# Designing a minibinder against a HigB domain-containing protein

The target is a bacterial protein annotated as "toxin-antitoxin system, antitoxin component HigB domain-containing protein".

Target sequence: MHIIARKTLIEFAEKYPDAKAPLKRWWTVCRKNNFGSFAELKRTFGSADIVLNCLIFNIGEGKYRLVARVNFTAYRLWIKYILPHKAYEKLNLREDEKCQ

Starting binder sequence: NHLTKRQRAYQIVDKAATLVEKIAEKMGEAAEELRDEILEKLEERADNGYEGLEKEFKFVIAMAKMAGAKEAEKEMEELLKELEEVLND

Backbone model:
């Protein structure tokens, strides 16, 4: 999968150093695989969810959530949010225009 | 079949992103950072009220011309027309 953008991961890991290793692992797995559907992705990321066009990944044993808009045909992920779990709970992704 | 303006814009941006990847591949490894910067800007402008999105498409057309990517240049010009229609709807 092509991930836009790696800079977003690096910036978050600078602010939250304990996210660095889990995000690098997430990055590495996504970069080495082309998932053509949510079902295929869920075989690798068993705790992942989908809301509209956004995938939600658990990062760092559930401390963080990564939200990305996905295009399965083009094998692309557009990172929208990386948040601590409490901040993520305040989002309503079903009404989020970025997940349309 | 009913798509919102946002959904139509994302579909056009996804098609443009595929062309940006194709153009950058023709330009070689040196273009990888430029590719990713353009892709980030395309999505950011689509996320934030579309201002400057047409300007980014025009930049991609210029990049296609520089790379000698004539088919991608033509496809990007068609996508720019589609984008203008969506944004003026």
């Amino acid at each position: 999968m092509h991930i836009i953008a790696r800079k977003t991961l690096i910036e978050f890991a600078e602010k939250y150093p304990d996210a660095k290793a889990p995000l690098k692992r997430w990055w590495t797995v996504c970069r080495k695989n082309n998932f053509g559907s949510f079902a295929e992705l869920k075989r690798t990321f068993g705790s992942a969810d989908i809301v509209l066009n956004c995938l939600i990944f658990n990062i760092g044993e559930g401390k963080y959530r990564l939200v990305a808009r996905v295009n399965f045909t083009a094998y692309r992920l557009w990172i929208k949010y990386i948040l601590p779990h409490k901040a993520y709970e305040k989002l309503n992704l079903r009404e989020d225009e970025k997940c349309q | 079949n009913h798509l919102t303006k946002r959904q139509r814009a994302y579909q056009i941006v996804d098609k443009a992103a595929t062309l940006v990847e194709k153009i950058a591949e023709k330009m070689g490894e040196a273009a990888e950072e430029l590719r990713d910067e353009i892709l980030e800007k395309l999505e950011e402008r689509a996320d934030n009220g579309y201002e400057g999105l047409e300007k980014e498409f025009k930049f991609v057309i210029a990049m296609a011309k520089m790379a000698g990517a004539k088919e991608a240049e033509k496809e990007m010009e068609e996508l720019l027309k589609e984008l203008e229609e969506v944004l003026n709807d």

All structures and effects described here are computed predictions, plausible but not verified by measurement.

## Helix 1 and the target's arginines

Y10R+R35K+E44D is evaluated for its effect on binding, and the predicted call is neutral. On binder helix 1, Y10 lies against target R69, K98 and Q100. Arginine keeps only the R69 contact and brings two positive charges together. On helix 2, K35 loses the contact R35 makes with target H2, while position 44 has no steady partner either way. The starting design stays.

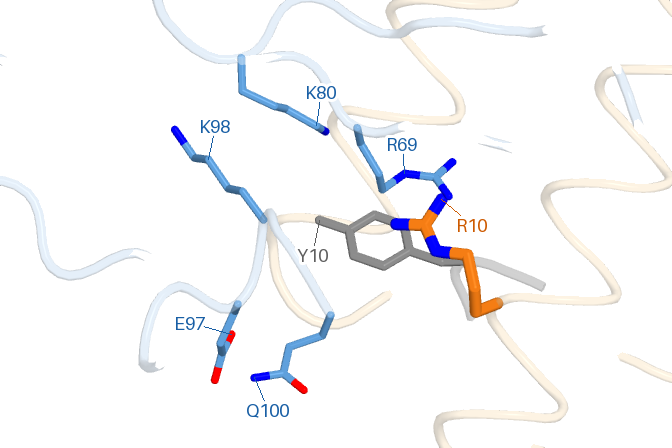
Y10R near target R69, K98 and Q100, with the old side chain in gray, the new one in orange and target residues in blue. These views use one predicted model apiece and draw its polar contacts as dashes; the text goes by what most predictions agree on, which may be fewer bonds.

If Y10R+Q11E is made, the binder is predicted to bind better. R10 again trades the tyrosine's broader packing for a place beside target R69, and position 11 makes no lasting contact before or after. Binder D14 gains a hydrogen bond to target N71 but, as in the previous variant, loses its salt bridge to R76 and hydrogen bond to W78. These contacts do not explain the gain, although an extra acid may suit this basic surface. This becomes the best design so far.

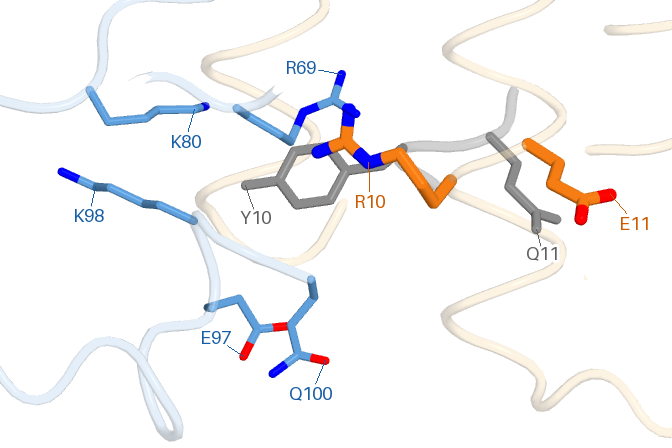
Y10R+Q11E, with target R69, K80, K98 and Q100.

The T18N+E21V+L42M variant is predicted to outperform the best design so far. N18 preserves the threonine's hydrogen bond to target R76. V21 gives up a salt bridge to R76 and a hydrogen bond to target H2, and now only grazes them. Position 42 stays out of contact. The glutamate's bonds appear dispensable, but the source of the gain is unclear. All three mutations are carried forward.

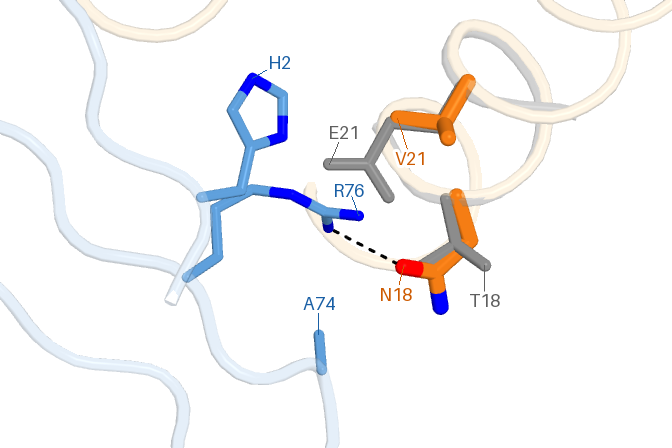
E21V+T18N beside target H2, A74 and R76.

## Helix 2 and the target's strands

The binder is changed by D36H+E43I, and a severe impairment of binding is predicted. The model finds no reliable placement for this variant. In the best design so far, D36 hydrogen-bonds to target H2, while E43 lies against target W78 and forms salt bridges with R69 and K80. Isoleucine cannot pair with those charges, a likely cost, though D36H may contribute. Neither mutation is kept.

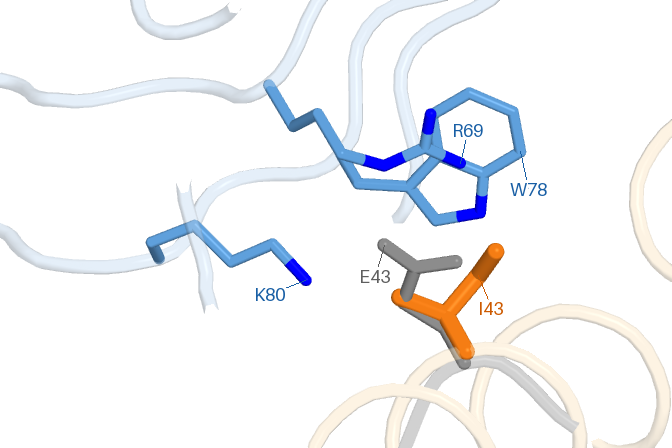
E43I laid onto the earlier design's pose, with target R69, W78 and K80.

V21Y+E40Q+E43Y renders the binder much less potent in the prediction. Y21 rests on target H2, and Y43 contacts target I4, R76 and W78. However, the salt bridges of E43 disappear, as does the one from E40 to target K7. The binder shifts, and D14 loses its bridge to target R69. Aromatic packing seems a poor exchange for this charge pairing, and the variant is dropped.

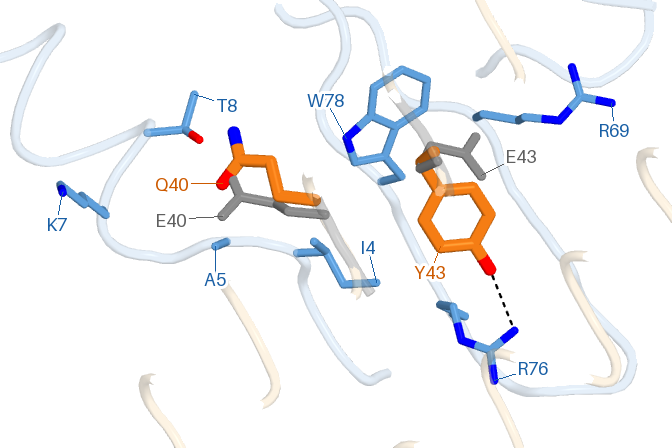
E43Y+E40Q among target I4, K7, R69, R76 and W78.

For V21F+R35Q+L39W, the predicted call is strongly unfavorable. No dependable binding arrangement emerges. Before the change, V21 skims target H2 and R76, R35 leans on H2, and L39 sits against target I4. Two large rings may crowd this area, but their effects cannot be separated from that of R35Q. The best design so far stands.

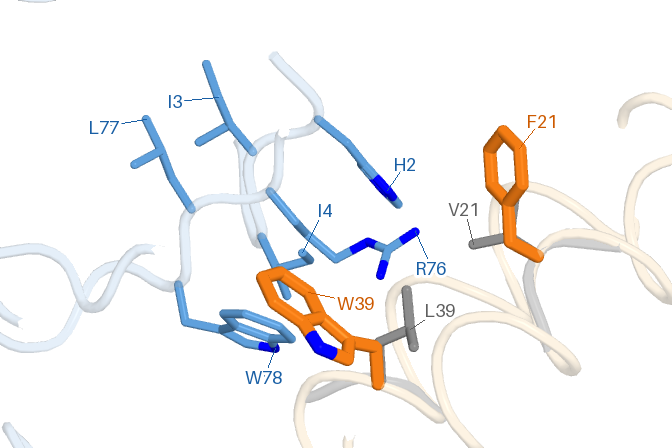
L39W+V21F laid onto the earlier design's pose, near target H2, I4, R76 and W78.

With E40D+A46V+Y50M, the binder is expected to bind better. The shorter D40 still lies against target I4 and A5 but gives up the salt bridge to K7. Position 46 in helix 2 and position 50 in a loop make no steady target contact before or after. Elsewhere, binder Q7 regains a contact with target Q100, and R10 gains a hydrogen bond to the backbone of target E97, although it also nears the positive K80. The benefit may be indirect, through how the helices sit. All three mutations are kept.

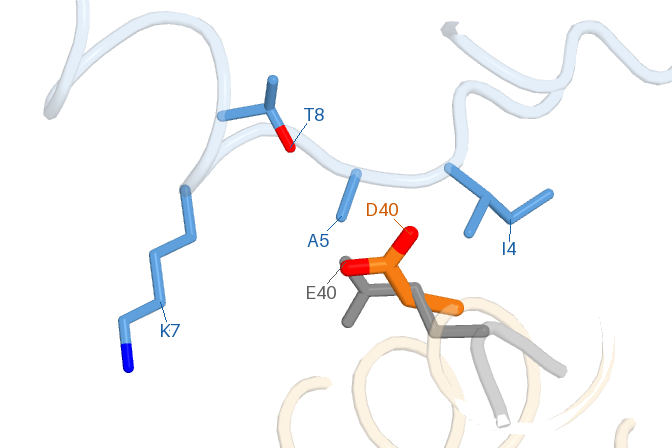
E40D beside target I4, A5, K7 and T8.

## The surface around target R69, W78 and K80

The R10S+A17T+R35W variant is predicted to perform far below the best design so far. R10 reaches the backbone of target E97 and Q100, whereas serine loses both hydrogen bonds and hardly meets R69. Position 17 moves its contact from target W78 to R76, and W35 loses touch with target H2. Binder L39 also leaves W78. Weaker contact at several points probably adds up, and the variant is set aside.

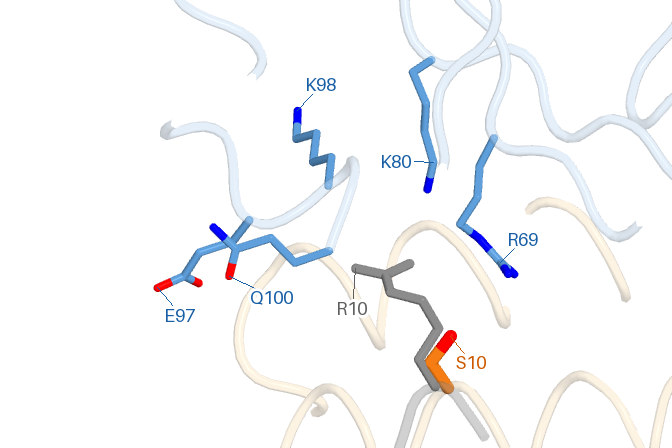
R10S, with target R69, K80, E97 and Q100.

Changing the binder by D14S+L39F+E43R leads to a large predicted impairment. The binder cannot be placed with confidence. D14 and E43 both pair with target R69 beforehand. Serine removes one charge and arginine reverses the other, probably repelling R69 and K80. Phenylalanine also adds bulk where L39 meets target I4 and W78. None is retained.

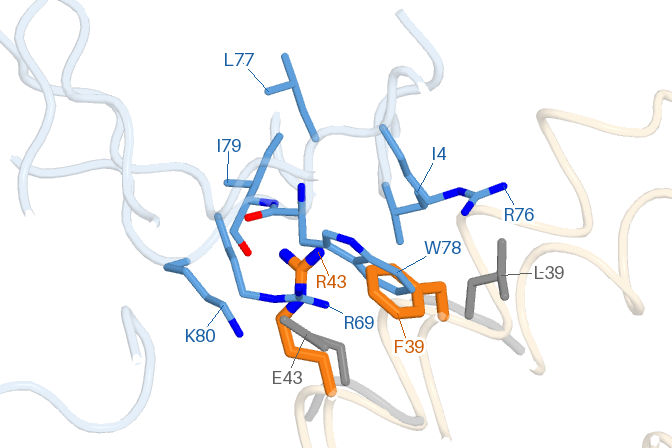
E43R+L39F laid onto the earlier design's pose, with target I4, R69, W78 and K80.

D14Q+D36A+E43D makes the binder far less potent, according to the model. The bound arrangement is again uncertain. Q14 lacks the charge that pairs with target R69, and A36 lacks the group that hydrogen-bonds to target H2. D43 stays acidic but may be too short to serve both R69 and K80. The variant is discarded.

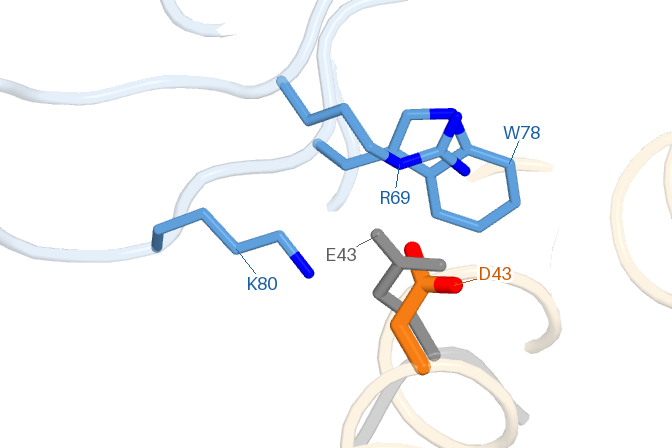
E43D laid onto the earlier design's pose, near target R69, W78 and K80.

A17E+E43Q+D47E receives a strongly unfavorable predicted call. E17 still touches target W78, and E47 preserves the aspartate's salt bridge to target K80 and contact with K98. Q43 keeps the W78 contact, but offers only a hydrogen bond to K80 in place of its salt bridges. Binder D14 also loses its bridge to target R69. Since glutamine is close to glutamate in shape, this suggests that charge matters at 43, though the other mutations may share the cost. The best design so far is unchanged.

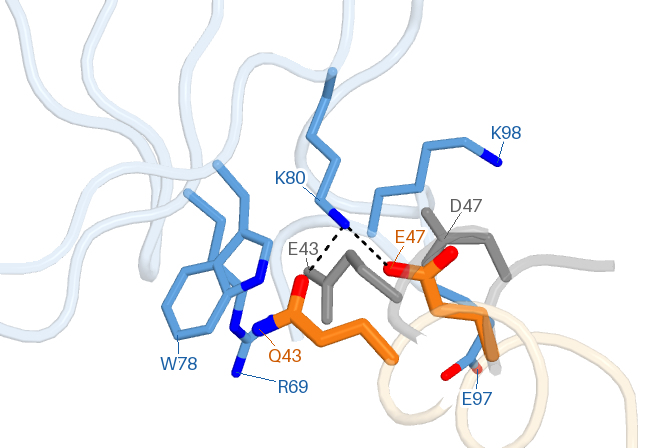
E43Q+D47E, with target R69, W78, K80 and K98.

If Q7E+A17E+E43M is made, the binder is expected to bind much worse. The model gives no trustworthy complex. Beforehand, binder Q7 touches target Q100 and A17 lies against target W78, where a larger, charged residue may fit poorly. Methionine has the length to replace E43 but no charge for target R69 and K80, and the added acids do not compensate. These mutations are left behind.

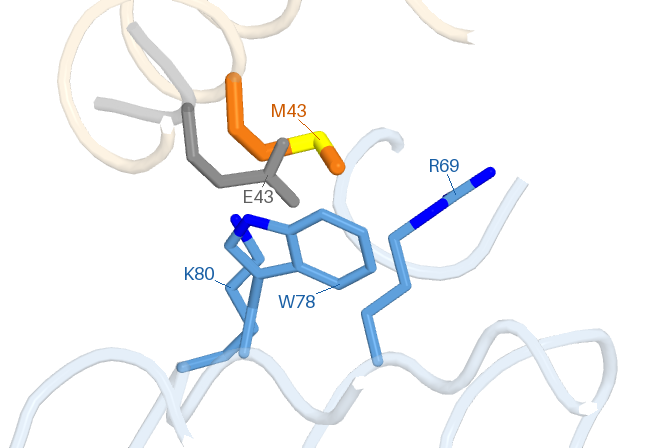
E43M near target R69, W78 and K80.

The R6K+D14H+D40W variant is predicted to fall well short of the best design so far. K6 preserves the arginine's salt bridge to target E97, and W40 adds target K7 to the contacts with I4 and A5. H14 rests on target W78 instead of pairing with R69, and binder E43 loses its bridge to R69 too. Leaving that arginine without either partner is a plausible cause, though the bulk of W40 may also count. The variant is not adopted.

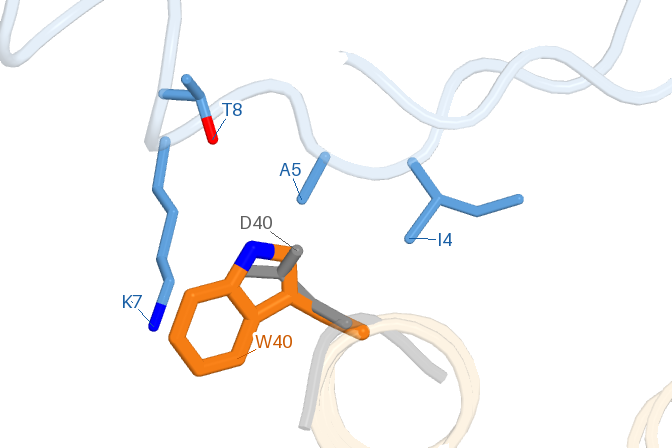
D40W beside target I4, A5, K7 and T8.

The binder is changed by R10M+D14G+E43D, and the computed result is a large impairment. M10 keeps the contact with target R69 and removes the like charge, but loses the hydrogen bonds to the target's backbone. G14 has no side chain for R69 and may loosen helix 1. D43 still touches target W78 and pairs with K80, but no longer with R69, which suggests that length matters as well as charge. Nothing is carried forward.

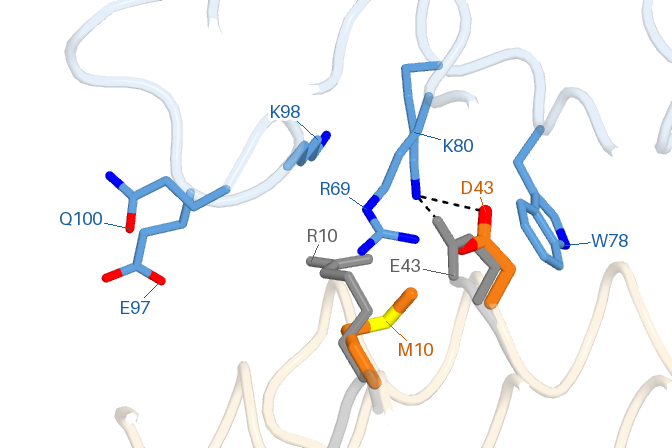
R10M+E43D, with target R69, W78, K80, E97 and Q100.

R10Y+D14M+A17G renders the binder much less potent in the model. Its position on the target is unresolved. Restoring tyrosine removes the group through which R10 bonds to the target's backbone, M14 cannot form a salt bridge with target R69, and G17 removes the methyl group that meets target W78. The starting design accommodates Y10, so the other two mutations are the likelier causes. The variant is dropped.

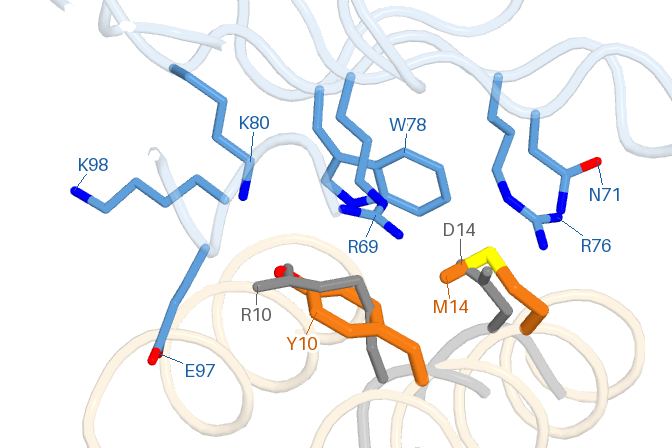
R10Y+D14M near target R69, N71, R76 and W78.

For N18F+L39V, the predicted effect on binding is strongly unfavorable. F18 loses the hydrogen bond to target R76 and only brushes it. V39 still contacts target I4 and W78, but binder A17 comes away from W78. The lost polar bond and a looser fit from the smaller valine are both possible causes. Neither mutation is kept.

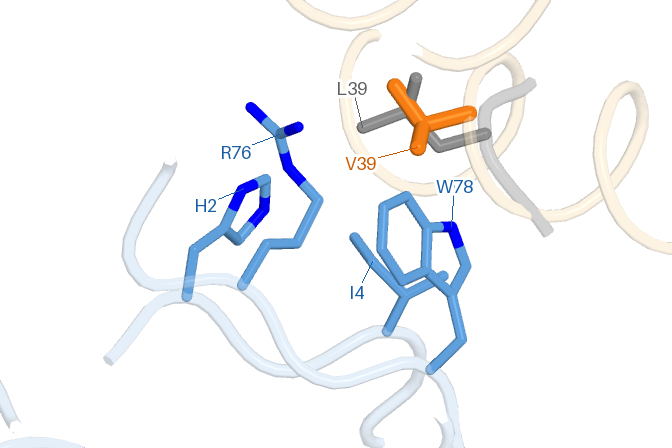
L39V among target H2, I4, R76 and W78.

## What this target wants from a binder

The best design overall carries Y10R+Q11E+T18N+E21V+E40D+L42M+A46V+Y50M and is predicted to bind far better than the start, with a confidently modelled interface.

Final binder sequence: NHLTKRQRAREIVDKAANLVVKIAEKMGEAAEELRDEILDKMEERVDNGMEGLEKEFKFVIAMAKMAGAKEAEKEMEELLKELEEVLND

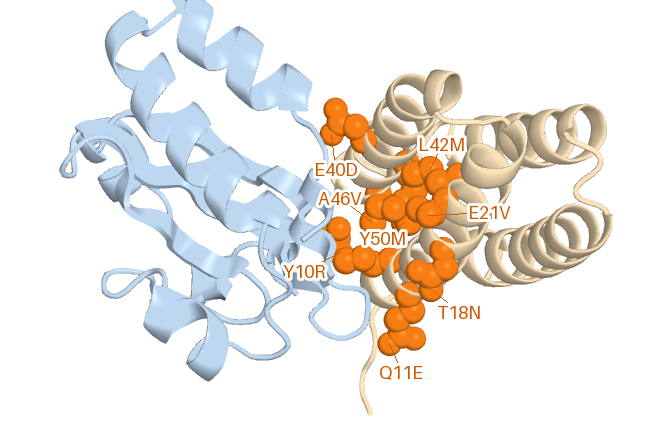
The final complex, with the target in pale blue, the binder in pale orange and the side chains that differ from the start as orange spheres.

The predictions favor acids facing the target's basic strands. Binder D14 pairs with target R69, E43 with both R69 and K80, and D47 with K80. Every variant that replaces D14 or E43 is predicted to bind far worse, although neither is ever changed alone. At 43, both the charge and the reach of glutamate appear to matter.

Around those acids, the model favors alanine at 17 against target W78, leucine at 39 against target I4 and W78, and a small hydrogen-bonding residue at 18 for target R76. Binder R35 and D36 meet target H2. Near the target's C-terminus, binder R6 pairs with E97, Q7 touches Q100, and R10 bonds to the backbone despite the positive charges nearby.

The predictions argue against removing or reversing the central negative charges, resizing 17 or 39, and placing large aromatics at 18, 21, 35 or 40, though each of these is seen only alongside other mutations. The salt bridges from 21 and 40 appear expendable. Every predicted improvement also includes a mutation with no steady target contact, so positions outside the interface are worth exploring.